Student: How does a binder grip a patch of leucines and an exposed phenylalanine while also accommodating the lysines and glutamate beside it? That is the problem posed by this site on a transcriptional regulator from Legionella.

The target sequence is: MENTSKLHIYRGIIQYLLESTNYTLKNIADLCDTSIKNIHSIYCDEILPANFASELKLIKLYEFILLLKPKAI

The starting binder, a nanobody, is: QVQLVESGGGLVQAGGSLRLSCAVSGRTFGIVAMGWFRQAPGKEREFVATILVEVDLALYADSVKGRFTISRDTAKNMVFLQMNSLKIEDTALYYCAVWRRRGGGGYGILGSDIYWGQGTQVTVSS

Tutor: Every structure and outcome we discuss is a computed prediction, plausible but unverified by measurement. Numbering runs sequentially along each chain and follows no antibody scheme.

At the start, binder F47, T50, L52, L59, W99 and I109 gather around target F64. The binder's CDR2 loop also covers target L31 and L61, and its E54 forms a salt bridge with target K60. Its CDR3 loop lies against target E63, L66 and L67. This design is our first running best.

Student: True or false: editing the binder with L52D, V55Y and G108A changes predicted binding very little.

Tutor: False; predicted binding deteriorates. Binder L52 lay against target K60 and F64, V55 against target L56, K57 and K60, and G108 only grazed the surface. The variant has no reliable placement. Putting aspartate's charge beside a phenyl ring is probably costly, though the other edits may contribute.

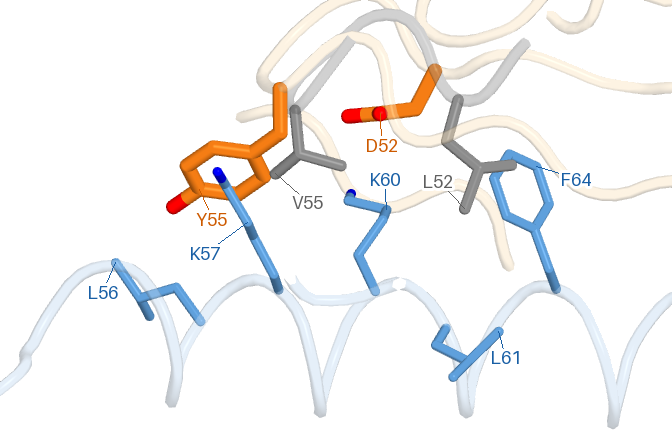
V55Y and L52D near target L56, K57, K60 and F64, with old side chains gray, new ones orange and target residues blue. Only one of the repeated predictions is pictured each time, with dashes for its possible hydrogen bonds; only those that persist from model to model count as bonds in the text.

Student: Do V55A, L59F and L110W improve binding?

Tutor: No, they make predicted binding much worse. Binder L59 sat among target L31, L61 and F64, and binder L110 along target E63, L66 and L67. No dependable pose emerges. The rings may crowd spaces that suited leucine, while alanine at binder position 55 offers less surface.

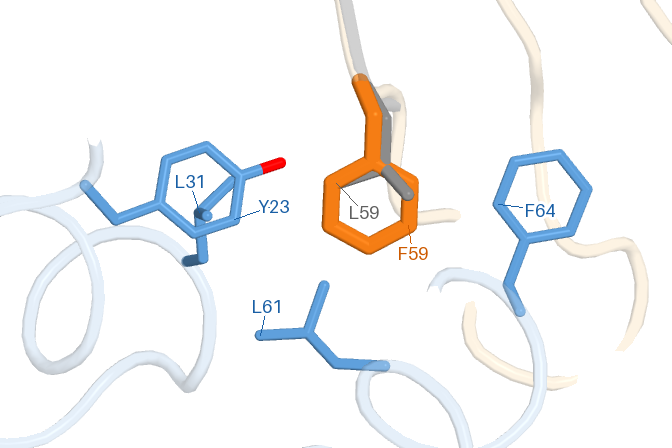
L59F overlaid on the earlier pose, with target Y23, L31, L61 and F64.

Student: Do T50L and L59I weaken or strengthen binding?

Tutor: They weaken it in the model. Both original residues touched target F64. Now the nanobody docks differently, with its L50 on target H8 and I9 and its I59 on target R11, G12 and Q15. Both new side chains are hydrophobic, so the original patch seems to demand shape as well as greasiness.

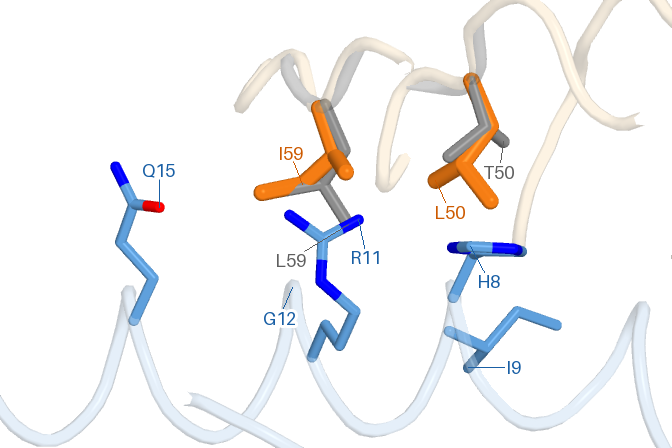
L59I and T50L, with the old binder laid onto the new pose by target H8, I9, R11, G12 and Q15.

Student: If L52M, L57Y and L59P were the only differences from the running best, would binding remain the same?

Tutor: No, it is predicted to fall sharply. These CDR2 leucines together covered target L31, K60, L61 and F64, and their replacements cannot be placed with confidence. Proline restricts the backbone and lacks an amide hydrogen, making it a suspect, but its effect isn't isolated.

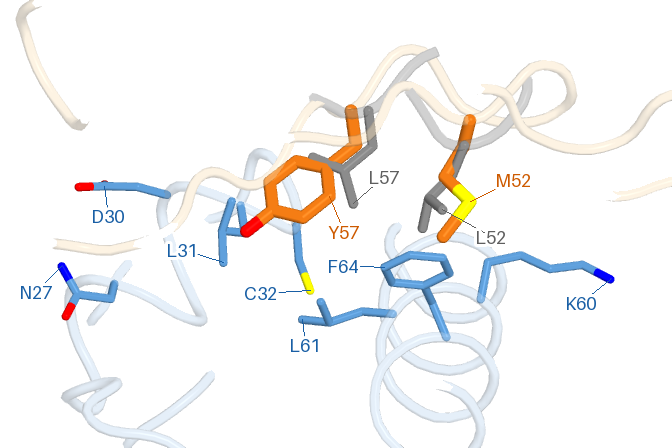
L57Y and L52M overlaid on the earlier pose, with target L31, K60, L61 and F64.

Student: Evaluate V55P with L57F: better binder, worse binder, or equivalent?

Tutor: A far worse binder, by prediction. Binder V55 rested on target L56, K57 and K60, and binder L57 on target L31. With no trustworthy new pose, we can only infer that proline distorts the loop or that phenylalanine fits poorly.

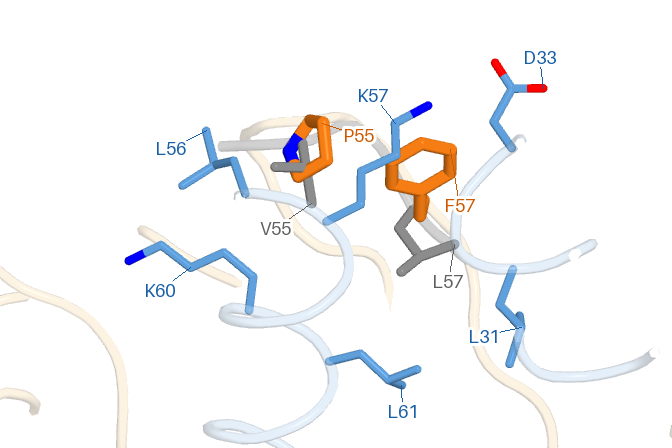
V55P and L57F overlaid on the earlier pose, with target L31, L56, K57 and K60.

Student: True or false: I109L with S112T leaves binding much as it is.

Tutor: False; computed binding deteriorates greatly. Binder I109 touched target F64 and L67 and made a backbone hydrogen bond to target E63, while binder S112 had no lasting contact. The new arrangement is uncertain. Moving isoleucine's branch outward may disturb both packing and backbone, though S112T could also affect the loop.

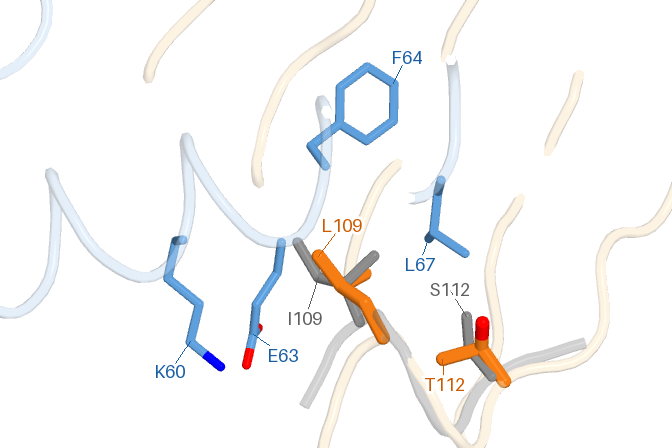
I109L and S112T overlaid on the earlier pose, with target E63, F64 and L67.

Student: Do W99Y and I109T improve binding?

Tutor: No, they make modelled binding worse. Binder W99 and I109 both leaned on target F64, and the variant finds no convincing pose. Each replacement is smaller and more polar, so it probably covers that ring less well.

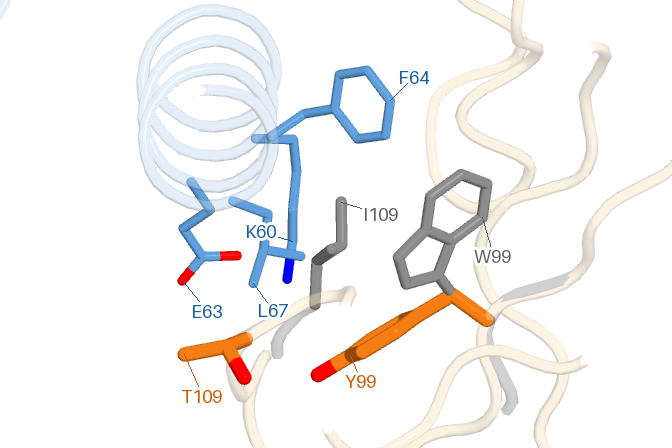
I109T and W99Y overlaid on the earlier pose, with target E63, F64 and L67.

Student: Do L57V, G108Q and I109W weaken or strengthen binding?

Tutor: They weaken predicted binding severely. No new contacts can be trusted, but valine may fall short of target L31, which binder L57 reached. Tryptophan may be too bulky where binder I109 met target F64 and L67, and glutamine takes away glycine's flexibility next door.

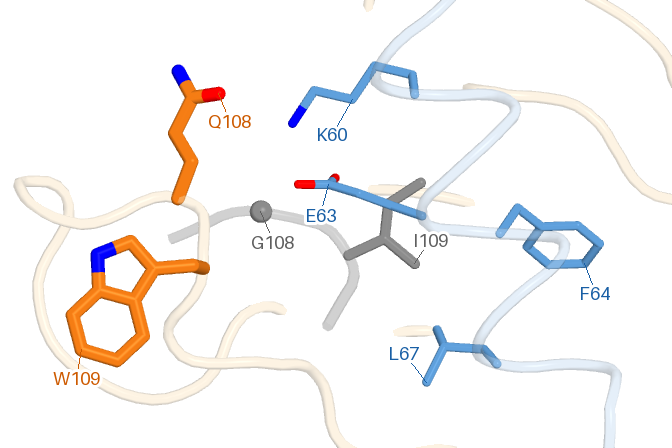
I109W and G108Q overlaid on the earlier pose, with target K60, E63, F64 and L67.

Student: With only T50K, L59Y and I109L changed, would binding remain the same?

Tutor: No, a large decrease is expected. All three original residues bordered target F64, and the variant has no clear docking position. Burying lysine's charge or tyrosine's hydroxyl there could be expensive, and I109L has already appeared in a poor design.

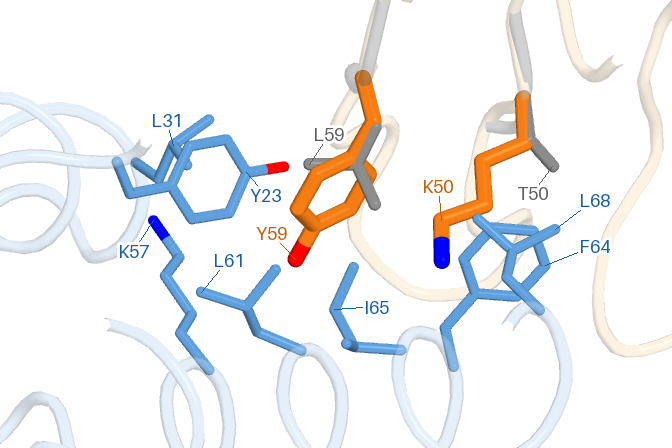
L59Y and T50K overlaid on the earlier pose, with target Y23, L31, L61 and F64.

Student: Evaluate T50Y, L52R and L59F: better, worse, or equivalent?

Tutor: Much worse in predicted binding. A compact threonine and two leucines around target F64 give way to two rings and an arginine, and no reliable complex results. Crowding is plausible, as is repulsion between binder R52 and target K60.

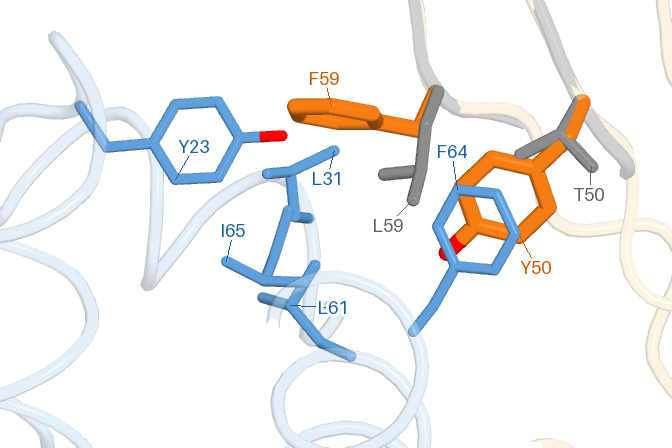
L59F and T50Y overlaid on the earlier pose, with target L31, L61, F64 and I65.

Student: True or false: T50Y, L52Y and A58M change binding very little.

Tutor: False; modelled binding drops steeply. Binder T50 and L52 both met target F64, whereas binder A58 only brushed target L31. The variant's pose is unresolved, but two tyrosines may need more room than there is beside the target's ring.

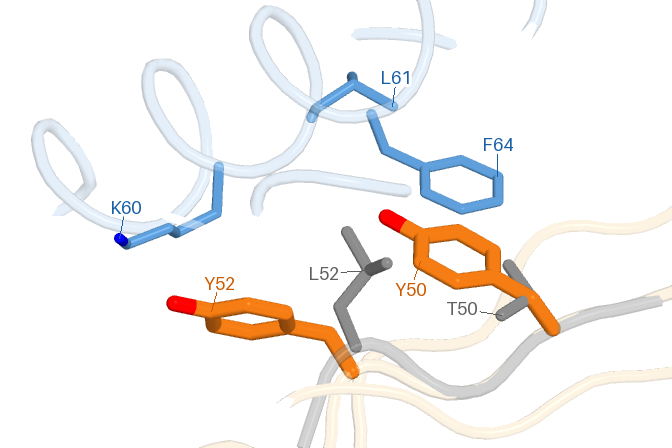
T50Y and L52Y overlaid on the earlier pose, with target K60, L61 and F64.

Student: Do L52F, G108R and L110T improve binding?

Tutor: No, the prediction is roughly neutral. The nanobody adopts another pose, in which its F52 leaves target K60 and meets target L31, L61, F64 and I65. Binder T110 keeps target E63 but trades L66 and L67 for F64, and binder R108 has no stable partner. New packing may offset what is lost. The start remains the running best.

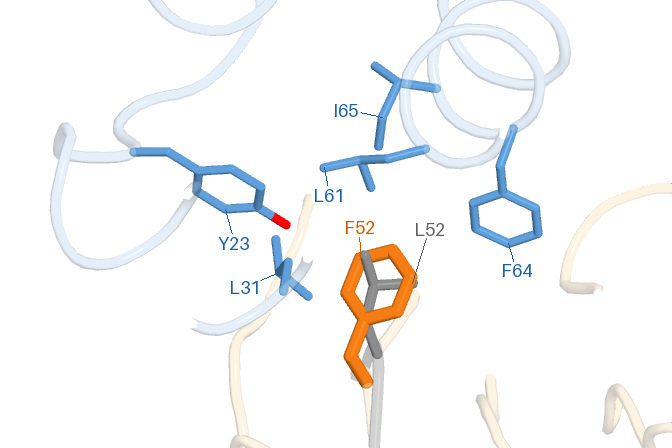
L52F, with the old binder laid onto the new pose by target L31, L61, F64 and I65.

Student: Do G108R and L110K weaken or strengthen binding?

Tutor: They are predicted to weaken it greatly. Both positions lay near target E63, so positive charges might look attractive, yet no credible pose appears. Binder L110 also covered target L66 and L67, which probably suit lysine poorly. G108R was tolerated in the previous design, but with other edits and another pose.

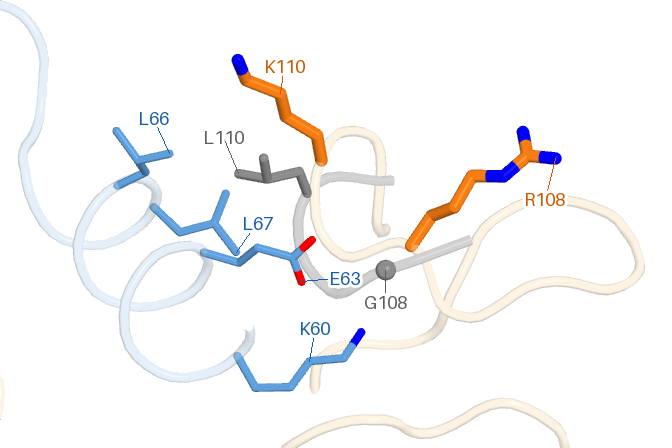
L110K and G108R overlaid on the earlier pose, with target K60, E63, L66 and L67.

Student: If L52I, I109L and S112T were the only differences, would binding stay the same?

Tutor: No, computed binding would decrease sharply. Binder L52 and I109 both adjoined target F64, and the new contacts are uncertain. I109L with S112T already fared badly as a pair, so L52I fails to rescue them, and we learn little about its own effect.

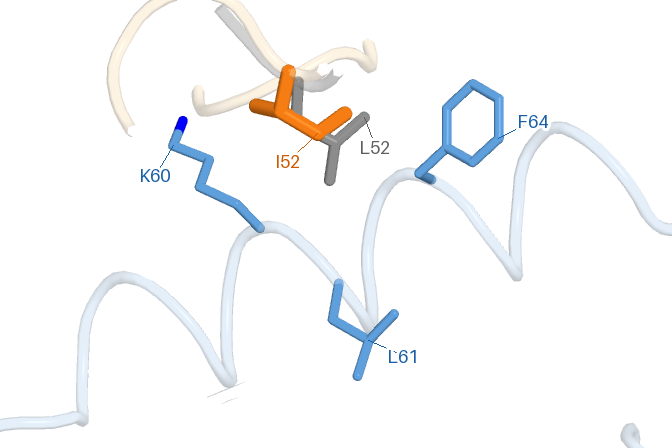
L52I overlaid on the earlier pose, with target K60, L61 and F64.

Student: Evaluate L52I with L57I: better, worse, or equivalent?

Tutor: A far better predicted binder, and the new running best. Binder I52 keeps target K60 and F64, while binder I57 keeps target L31 and adds K57. Elsewhere, binder A33 gains contact with target F64 as binder F47 loses it, and binder I109 gains packing against target K60 and E63.

Isoleucine is the same size as leucine but branches nearer the backbone, which may settle CDR2 into a closer fit without changing its hydrophobic character. Neither edit can take the credit alone, and both carry forward.

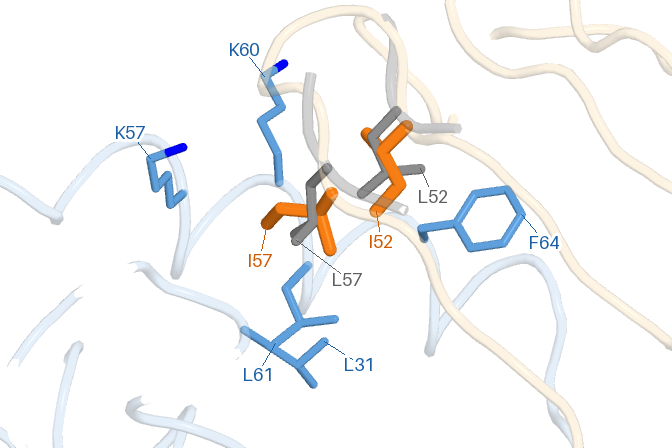
L52I and L57I with target L31, K57, K60, L61 and F64.

Student: True or false: compared with this running best, G108L and S112R change binding very little.

Tutor: False; predicted binding deteriorates badly. Binder G108 only skimmed target K60, and binder S112 target L67. Those slight contacts don't explain the loss, and the variant offers no dependable pose. Larger side chains might reshape CDR3.

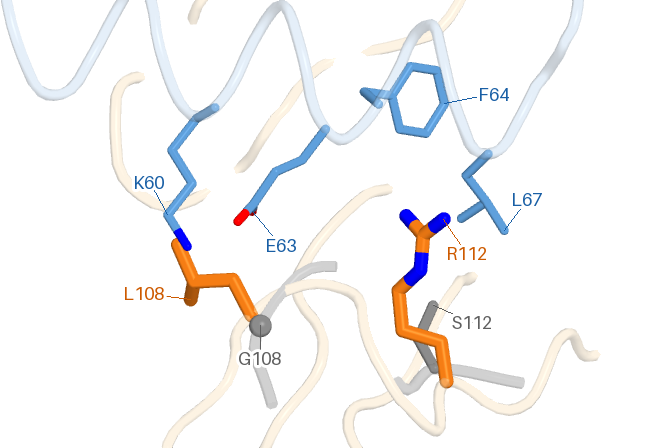
G108L and S112R overlaid on the earlier pose, with target K60, E63, F64 and L67.

Student: Do E54D and G108S improve binding?

Tutor: No, they make predicted binding worse. Binder D54 retains the salt bridge to target K60, and binder S108 gains a hydrogen bond to target E63. However, packing is lost between binder W99 and target L67, and between binder I109 and target E63. The shorter acid may shift the fit, or serine may tug on its loop. An added hydrogen bond need not be a net gain.

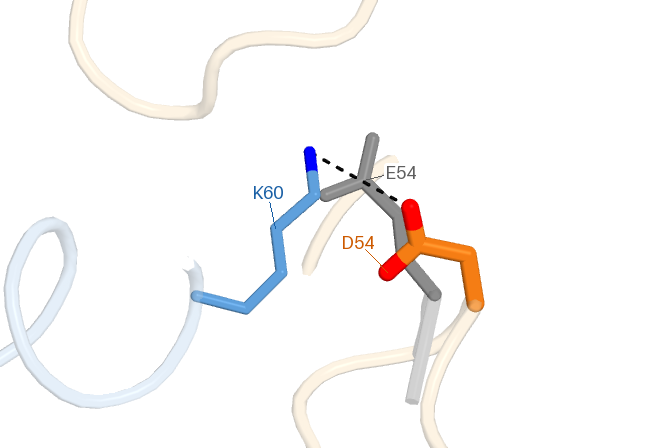
E54D with target K60.

Student: Do E54D and L59W weaken or strengthen binding?

Tutor: They weaken it greatly in the model. Binder L59 nestled among target L31, L61, F64 and I73, where tryptophan is probably too large, although the variant can't be reliably placed. The shortened acid facing target K60 may contribute too.

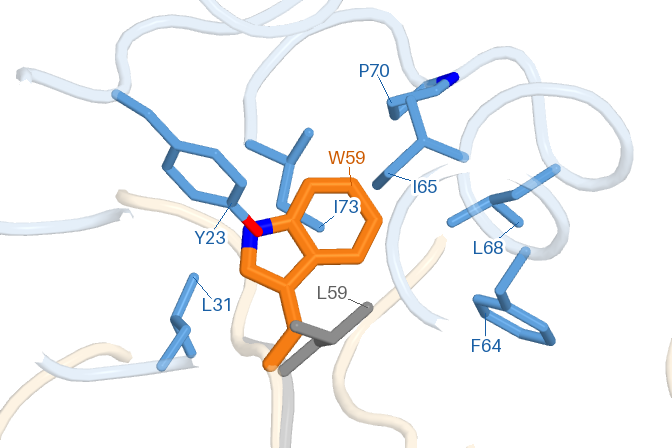
L59W overlaid on the earlier pose, with target Y23, L31, F64 and I73.

Student: If I57M, Y107T and G108S were the only differences from the running best, would binding remain the same?

Tutor: No, it is predicted to increase, and all three edits carry forward. Binder M57 keeps target L31 and K57 and also reaches L61, plausibly because methionine is longer and more flexible. Binder Y107 had no persistent contact, whereas T107 makes a backbone hydrogen bond to target K60. Binder S108 only grazes target K60 and E63, and binder F47 regains target F64. G108S has appeared in both a loss and a gain, so its own value is unclear.

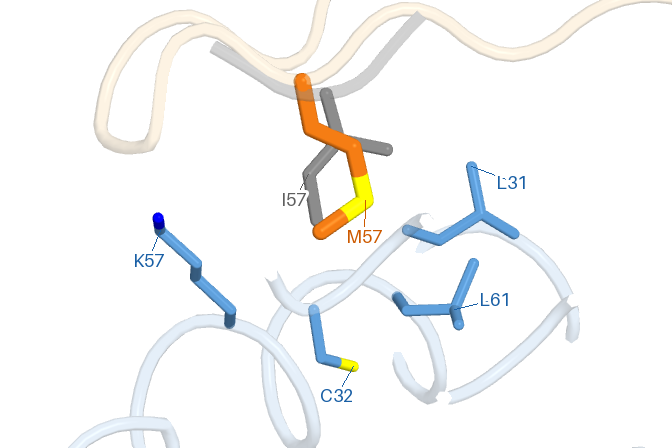
I57M with target L31, C32, K57 and L61.

Student: Which design is best overall?

Tutor: That one, which carries L52I, L57M, Y107T and G108S relative to the start. It is predicted to bind far better than the starting nanobody, and its interface is modelled with confidence.

Its sequence is: QVQLVESGGGLVQAGGSLRLSCAVSGRTFGIVAMGWFRQAPGKEREFVATIIVEVDMALYADSVKGRFTISRDTAKNMVFLQMNSLKIEDTALYYCAVWRRRGGGGTSILGSDIYWGQGTQVTVSS

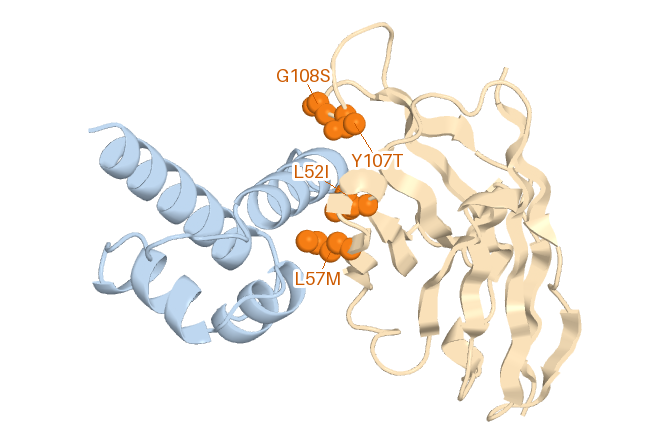
The whole final complex, with the target pale blue, the binder pale orange and side chains that differ from the start as orange spheres.

Student: So what does this target want from a binder?

Tutor: The predictions favor a close-fitting, largely hydrophobic enclosure for target F64, built from binder A33, F47, T50, I52, L59, W99 and I109. In the binder's CDR2, they favor compact threonine at 50, isoleucine at 52, valine at 55, leucine at 59, and methionine or isoleucine at 57 against target L31 and K57. Binder I109 and L110 supply aliphatic cover for target L66 and L67 between them, and the framework rings F37 and F47 cover target L68.

Polar contacts complete the favored interface: binder E54 pairs with target K60, binder D62 hydrogen-bonds to target N22, and binder T107 and I109 make backbone hydrogen bonds to target K60 and E63 respectively.

The predictions argue against bulky residues at binder position 50, rings at 59, charges at 50, 52 or 110, proline in CDR2, shortening E54 and replacing I109. Because the edits came in groups, each warning is an inference. Overall, they favor modest changes in branching and reach that preserve the hydrophobic fit around target F64.